# Nanobody design against a LytR/AlgR family response regulator

The target was a DNA-binding LytR/AlgR family response regulator from Bacteroidota.

Target sequence: MPEQELRQENQTAVTISDSMDLSFLYFRYDRKMVKVMLNDIQYIESLKDYVRINTTKGPVITKYAITSLEAVLPSLSFIRVHRSYLVSLDKIDSYTQDEISIANIIMPIGKMYRMQVLGILTQSNS

Starting nanobody, numbered sequentially along its chain: QVQLQESGGGLVQAGGSLRLSCAASGSISDAALVGWYRQAPGKQREFVAISIEGDKYYAGSVKGRFTISRDNAKNTVYLQMNSLEPEDTAVYYCNVEKLGSSYWGQGTQVTVSA

Modelled complex:
């Protein structure tokens, strides 16, 4: 008798390494825990109480606060660019003063994020 | 794998109503997200309404006027649009997301005249 549907919370990566291709997190998706490799993540979009984790292997939608996810992801690899967007630095195709492009998706750089984001991006490309 | 076809768009006067339908070629009962997005000329595509695990969310500009629903038996997603305003003029896109897969319709034009 299943008297308990365990509410599985999102977890931090099981193994942290110097390489993102070995790091992963488990996320709750449709009552199962789905492994997401950090190197597969392109960008993350906030959808109210949920995030859409956009990966090279397709999207994963999970109940998670974007601020909490920002806190657990490697800060040298992921950057918050907007109240609704967190992006993988290695996946940025192009940028302007106001926008970032990843995988043919254009997202805004929020006004309050602009100085920090452009500072990081110009260091990477200068 | 899943094909989506929107219908129900057209020209309507301000204050009017339209109901958009999105027919799926396969089951949507296992979809994690069903939603409607829109794109006005010269603007980025924007979220309008989404349903995730029975929770419904709306853009602030349409809250109280638009209602998303679905009928899993008919594999159809709906958007009821009431009290339409000229600012609602856009191409409306249906979206269905399953684990690892995202499907989009071709879009249907909604034009709201003053």
């Amino acid at each position: 008798m299943p008297e308990q549907e365990l509410r599985q919370e999102n977890q931090t990566a099981v193994t942290i390494s110097d390489s993102m291709d070995l790091s992963f997190l488990y996320f709750r998706y449709d009552r199962k825990m789905v492994k997401v490799m950090l190197n597969d993540i392109q960008y993350i979009e906030s959808l109210k109480d949920y995030v859409r984790i956009n990966t090279t292997k397709g999207p994963v939608i999970t109940k998670y606060a974007i601020t909490s996810l920002e806190a657990v992801l490697p800060s040298l690899s992921f950057i918050r660019v907007h109240r609704s967007y967190l992006v993988s630095l290695d996946k940025i195709d192009s940028y302007t003063q106001d926008e970032i492009s990843i995988a043919n998706i254009i997202m805004p750089i929020g006004k309050m994020y602009r100085m920090q984001v452009l500072g990081i991006l110009t260091q990477s490309n200068s | 794998q899943v094909q989506l076809q929107e219908s129900g768009g057209g020209l309507v006067q301000a204050g009017g109503s339209l109901r958009l339908s999105c027919a799926a070629s396969g089951s949507i009962s296992d979809a994690a997200l069903v939603g409607w997005y829109r794109q006005a000329p010269g603007k980025q595509r924007e979220f309008v309404a989404i349903s995730i695990e029975g929770d419904k969310y709306y853009a602030g500009s349409v809250k109280g006027r638009f209602t998303i629903s679905r009928d899993n038996a008919k594999n159809t997603v709906y958007l009821q649009m009431n009290s339409l305003e000229p600012e609602d003029t856009a191409v409306y896109y249906c979206n269905v997301e399953k684990l690892g897969s995202s499907y989009w319709g071709q879009g249907t034009q909604v034009t709201v005249s003053a």

All structures and effects on binding described here were predicted by a computational model, and none was measured in a laboratory.

## CDR3 at target P59 and CDR2 at the target's K48 turn

Step 1 made the CDR3 mutation S102D, and predicted affinity fell. Binder S102 had rested against target P59, whereas the aspartate variant could not be placed on the target with confidence. A carboxylate is costly to shield from water and may have been a poor neighbor for the nonpolar proline ring. The starting sequence remained the working design.

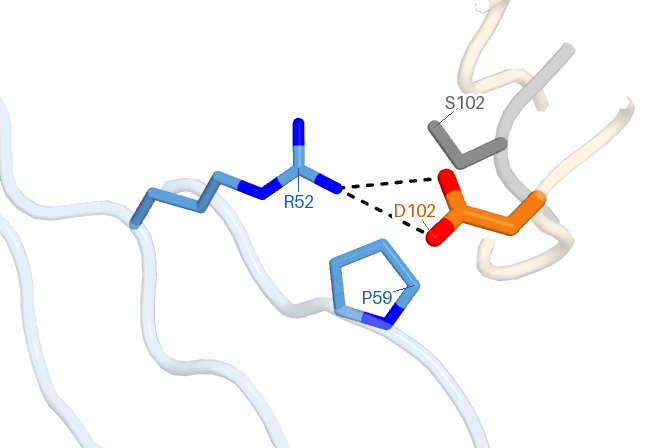
S102D beside target R52 and P59, with the old side chain in gray, the new one in orange and target residues in blue. Only one of the repeated predictions is pictured each time, with dashes for its possible hydrogen bonds; the description keeps to bonds found in a majority of the models.

Step 2 introduced Y58G in CDR2, and computed binding went up. The binder's tyrosine had only grazed target K48, and the glycine did the same, so the contacts did not explain the gain. The aromatic ring was evidently dispensable, and G58 entered the working design.

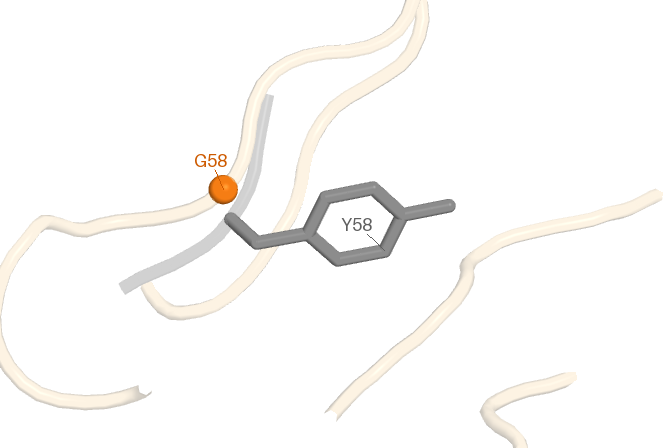
Y58G in the binder's CDR2, with no target residue near enough to be drawn.

Step 3, A32P+D55K+L99Y, changed one residue in each CDR and was predicted to be harmful. Binder A32 and L99 had both leaned on target Y29, while binder D55 had brushed target Y50. The variant had no reliable binding mode and was dropped. Proline restricts the backbone, lysine reverses the charge and tyrosine adds bulk, and any of these could have been responsible.

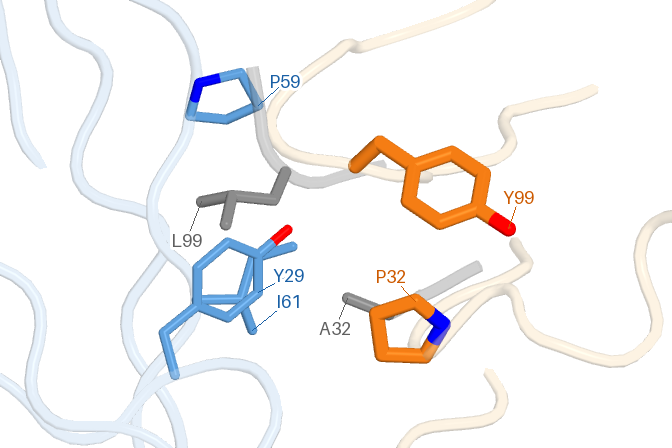
L99Y and A32P with target Y29, P59 and I61.

Step 4 put D55E+Y57W+G58P into CDR2, and predicted affinity was much lower. Of the three binder residues, Y57 had the most to lose: it had lain against target K48, D49 and Y50 and formed a hydrogen bond to D49. Binder D55 and G58 had made only glancing contact. Tryptophan lacks the tyrosine hydroxyl, and proline is far more rigid than glycine, but the new complex was too uncertain to show what had mattered. None of the mutations was kept.

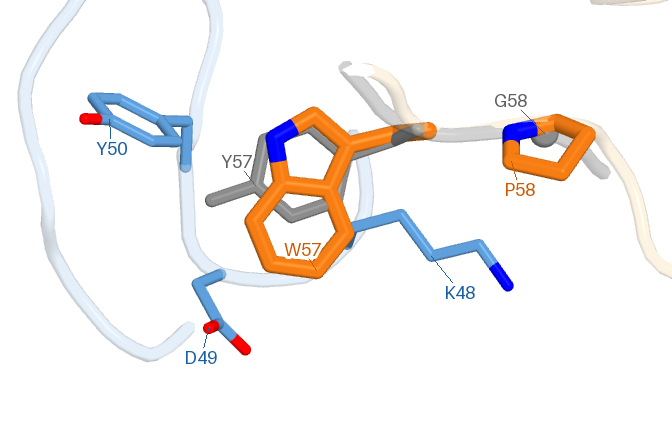
Y57W and G58P with target K48, D49 and Y50.

Step 5 tried S102N in CDR3, and computed binding went down sharply. Where the binder's serine had sat against target P59, no dependable contacts could be assigned to the asparagine. Asparagine is neutral and close to aspartate in shape, so negative charge alone could not account for both this loss and that of step 1. The position may simply have suited serine better than a larger side chain, and S102 stayed.

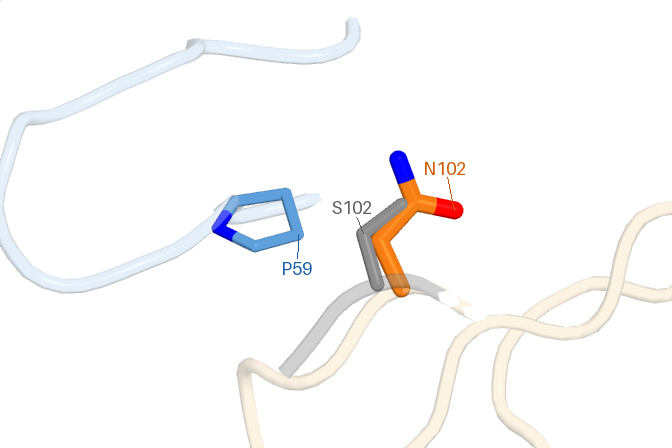
S102N next to target P59.

## The base of CDR3 at target R52

In step 6, Y57D+N95Y+L99F was computed to be unfavorable. The mutations removed the CDR2 ring that lay along target K48, D49 and Y50, replaced the CDR3 asparagine that hydrogen-bonded to target R52, and enlarged the CDR3 residue touching target Y29. No trustworthy arrangement of the two proteins emerged. With separate patches altered together, the loss could not be traced to one mutation, and the set was discarded.

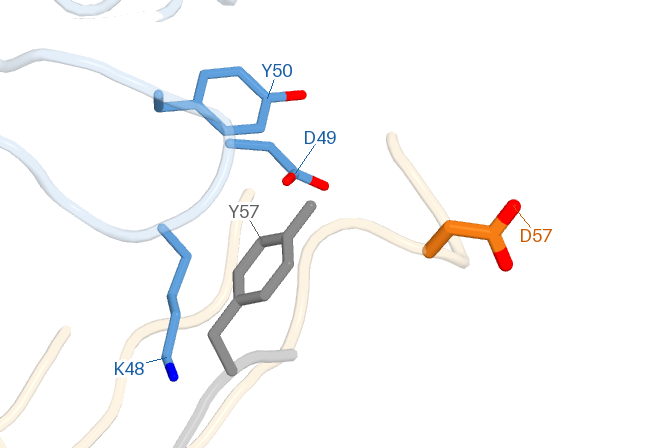
Y57D with target K48, D49 and Y50.

Step 7 made N95W alone, and predicted affinity was lower. The compact amide of binder N95 had been a hydrogen-bond partner for target R52, and the tryptophan variant found no convincing position on the target. An arginine side chain needs acceptors, which asparagine supplies and an indole ring does not. That loss, the added bulk or both probably lay behind the result, and N95 was retained.

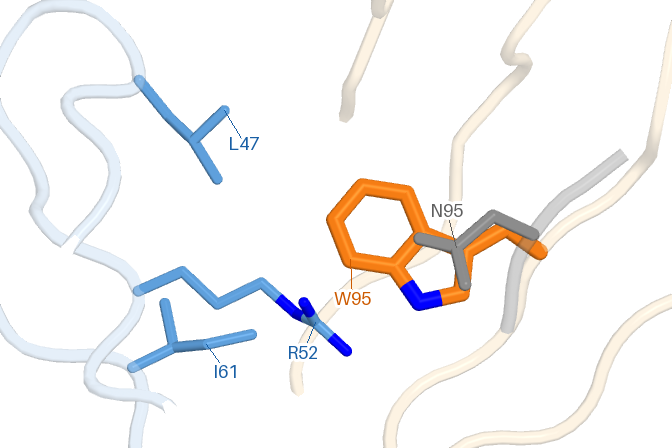
N95W among target L47, R52 and I61.

## CDR2 and CDR1 around target Y50 and Y29

Step 8 made G58K in CDR2, and predicted affinity rose. The binder's glycine had skimmed target K48, and the lysine held no lasting contact with the target at all. The differences appeared elsewhere: binder D55 now packed against target Y50 and hydrogen-bonded to it, and binder A32 reached target D30. Meanwhile, binder Y57 lost its packing with target K48, as did binder E97 with target P59. The benefit therefore seemed indirect, perhaps arising from a shift in how CDR2 sat. K58 replaced glycine in the working design.

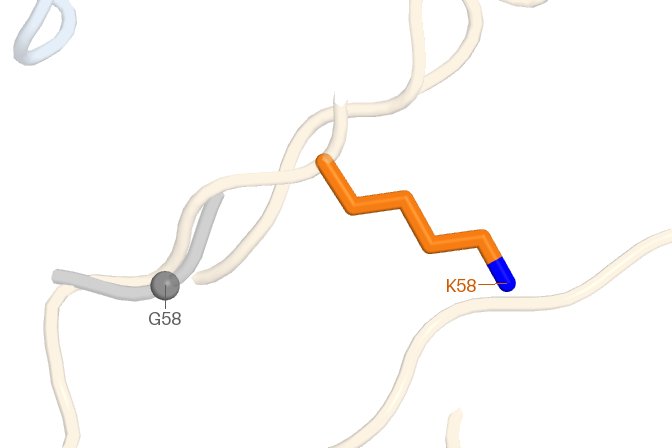
G58K in the binder's CDR2, with no target residue close enough to be shown.

Step 9 tested the CDR1 mutation A32P by itself, and it was predicted to be very harmful. Binder A32 had nestled against target Y29 and D30, but with proline the binding geometry became uncertain. Proline removes the backbone NH and limits the shapes a loop can adopt, so it may have distorted CDR1. This also made it a plausible contributor to the loss in step 3. Alanine was kept.

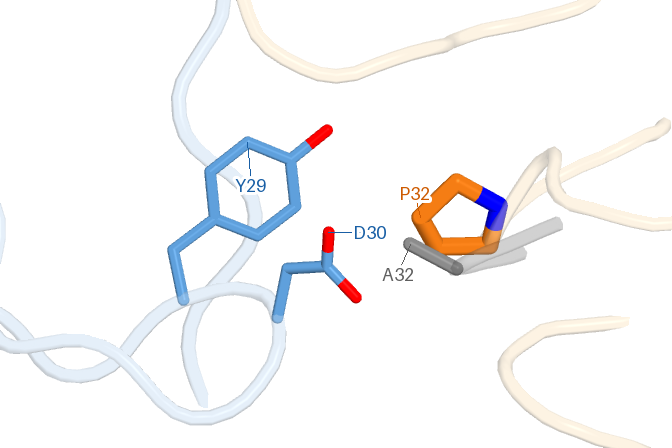
A32P facing target Y29 and D30.

With D55E+Y57T+S102A in step 10, computed binding went far down. Binder D55 had been hydrogen-bonded to target Y50, while binder Y57 had covered target D49 and Y50 and hydrogen-bonded to both the side chain and the backbone of D49. Binder S102 by then only brushed target R52 and P59. Lengthening the aspartate and shortening the tyrosine could have undone the close fit of CDR2, although the variant gave no reliable complex in which to check this. The working design was unchanged.

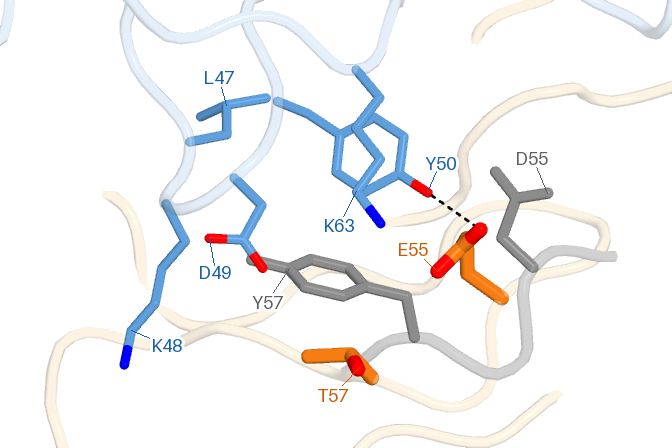
Y57T and D55E with target L47, K48, D49, Y50 and K63.

## The target's strand face and its rim

Step 11 made E97M in CDR3, and predicted affinity fell steeply. Binder E97 had formed a salt bridge with target R52 while packing against that arginine and target I61. Methionine touched a broader surface, spanning target R52, P59, V60 and I61, but could not pair with the charge.

Nearby, binder I52 gained contact with target I61 and binder Y57 with target K48. Binder A32 parted from target D30, binder L33 parted from target I61, and binder Y37 lost a hydrogen bond to target E45. The extra nonpolar packing apparently did not make up for the lost polar interactions, and the mutation was rejected.

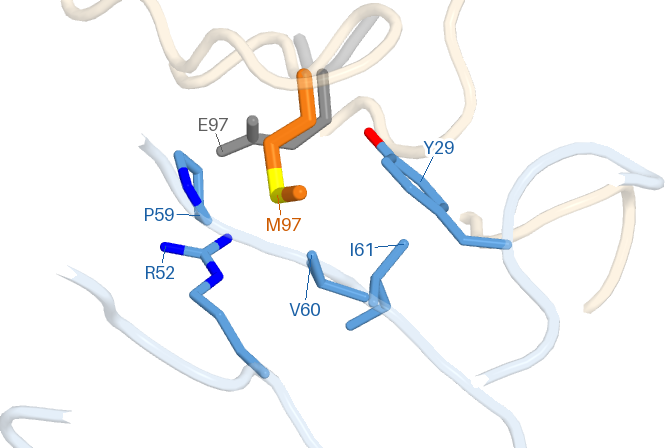
E97M with target Y29, R52, P59, V60 and I61.

Step 12 combined A32D+K58Y+S102D and was computed to be strongly unfavorable. Binder A32 had been tucked against target Y29 and D30, so an aspartate there may have been repelled by D30. Binder K58 had no persistent contact and binder S102 only marginal ones, yet tyrosine and aspartate had each already fared poorly at those respective positions. The variant could not be docked with any certainty, all three mutations were suspects, and none was carried forward.

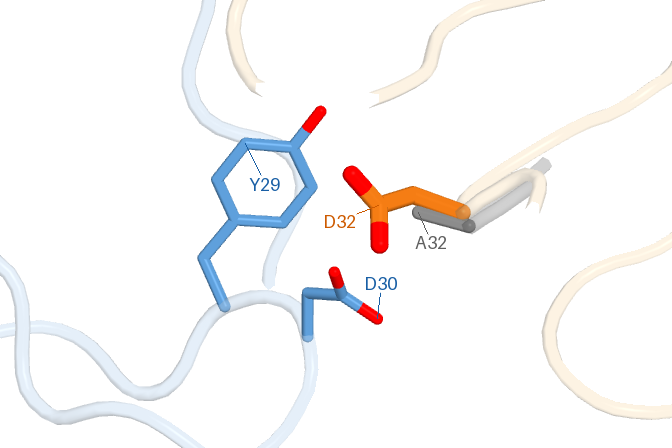
A32D beside target Y29 and D30.

Step 13 introduced I50F in CDR2, and predicted affinity was far lower. Binder I50 had made a hydrophobic contact with target L47, whereas the phenylalanine variant lacked a well-defined placement. Both side chains are nonpolar, which suggested that shape mattered here and that a broad, rigid ring did not fit where the branched isoleucine had. I50 remained.

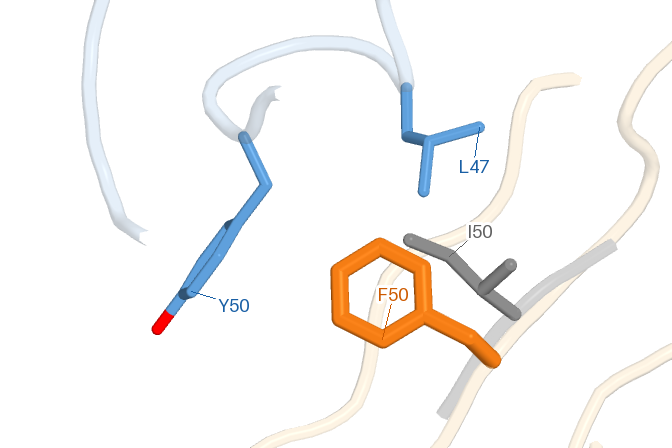
I50F with target L47 and Y50.

After D55I in step 14, computed binding went down by a wide margin. This CDR2 aspartate had packed against target Y50 and hydrogen-bonded to it, while isoleucine made no consistent contact with the target. Binder E53 picked up a hydrogen bond to target Y50, and binder I52 and Y57 gained packing with target I61 and K48, respectively.

However, binder Y57 lost its hydrogen bond to the backbone of target D49, binder A59 left target K48, and binder A32 left target D30. The aspartate may thus have helped to seat the whole loop, a role that another bond to target Y50 did not replace. D55 was kept.

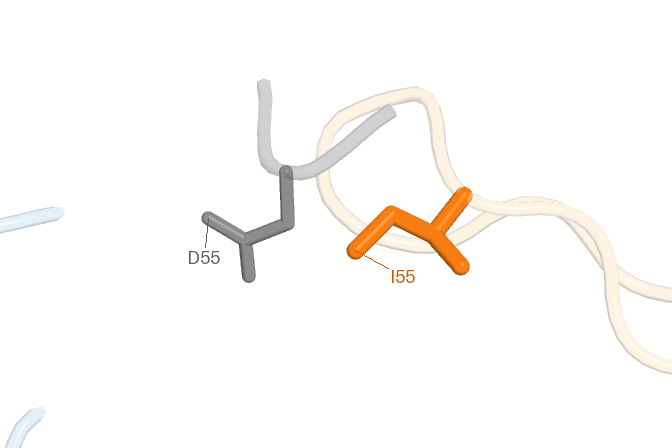
D55I in the binder's CDR2, with no target residue near enough to appear.

## CDR3 along target K57 to I61

Step 15 placed E97T+G100Y+S101A in CDR3, and predicted affinity rose greatly. Binder T97 exchanged the salt bridge with target R52 for a hydrogen bond and lay against target P59 and I61. Binder G100 had no stable contact in the working design, but Y100 spread over target K57, G58 and V60. It also formed a backbone-to-backbone hydrogen bond with target P59, as glycine had in the starting design. Binder A101 just grazed target P59, where serine had made no lasting contact.

Around them, binder L99 recovered its backbone hydrogen bond to target Y29 and reached target V60. Binder A32 traded contact with target D30 for target I61, and binder Y57 lost its hydrogen bond to the side chain of target D49. The new aromatic packing and restored backbone bonds offered a plausible explanation, and threonine, unlike the methionine of step 11, still gave target R52 a polar partner. No mutation was tested alone, so the credit belonged to the group, and all three joined the working design.

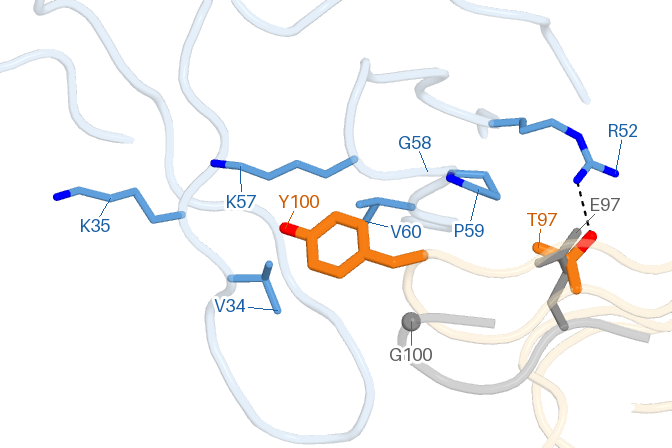
E97T and G100Y with target residues including R52, K57, G58, P59 and V60.

Step 16 made S102I, which was predicted to be harmful. The binder's serine had scarcely reached target R52 and P59, and isoleucine packed against both. Binder Y57 also regained its hydrogen bond to the side chain of target D49. In exchange, binder L99 lost its backbone hydrogen bond to target Y29, and the binder's framework residue Q44 came away from target I106. The larger side chain may have bought local contact by shifting the rest of the interface, consistent with the preference for serine over aspartate and asparagine. S102 was retained.

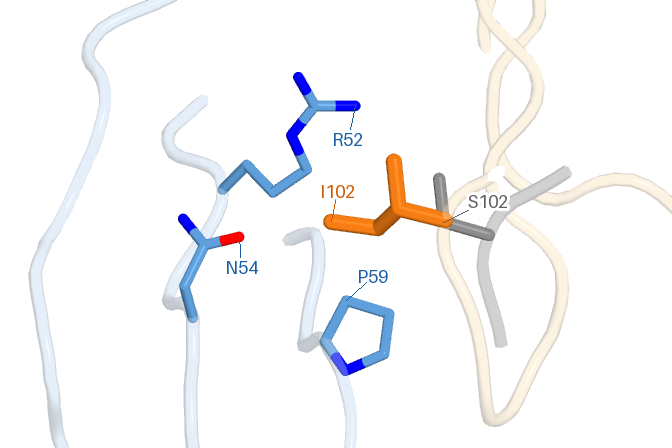
S102I with target R52, N54 and P59.

## The interface as a whole

The best design was the one from step 15. It differed from the start by Y58K+E97T+G100Y+S101A, its predicted affinity was much higher, and its interface was modelled with confidence.

Final sequence: QVQLQESGGGLVQAGGSLRLSCAASGSISDAALVGWYRQAPGKQREFVAISIEGDKYKAGSVKGRFTISRDNAKNTVYLQMNSLEPEDTAVYYCNVTKLYASYWGQGTQVTVSA

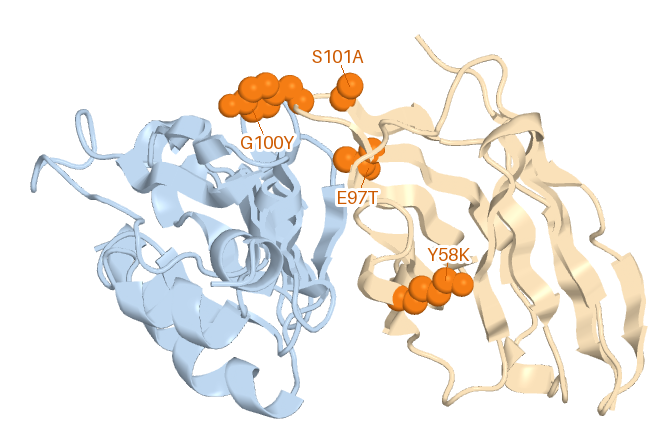
The whole final complex, with the target in pale blue, the binder in pale orange and the side chains that differ from the start as orange spheres.

The predictions favored a binder that surrounded target R52 with polar partners, here Y37, N95 and T97. A negative charge at binder position 97 was not essential, but nonpolar methionine was a poor substitute. Next to this polar center, binder A32, L33, T97 and L99 covered the largely nonpolar surface of target Y29, P59, V60 and I61. The favored CDR3 also laid an aromatic Y100 over target K57, G58 and V60 and paired its backbone with target P59, although Y100 was assessed only together with T97 and A101.

In CDR2, the predictions favored an aliphatic I50 against target L47 and aspartate over isoleucine at position 55, even though D55 was not among the final design's firm contacts. Binder Y57 held target D49 and Y50, and every variant that replaced it fared worse, always alongside other mutations. At binder position 58, lysine was preferred to glycine and glycine to tyrosine, apparently for indirect reasons. Other binder contacts were never varied: I52 and E53 met target Y50, F47 and A59 met target K48, and Q44 met target E99, I106 and P108.

The predictions argued against proline at binder position 32, bulky aromatics at 50 and 95, nonpolar replacements at 55 and 97, and each of the larger residues tried in place of S102. Added local packing was not enough to raise predicted affinity when it cost target R52 a polar partner or cost CDR3 its backbone hydrogen bond to target Y29.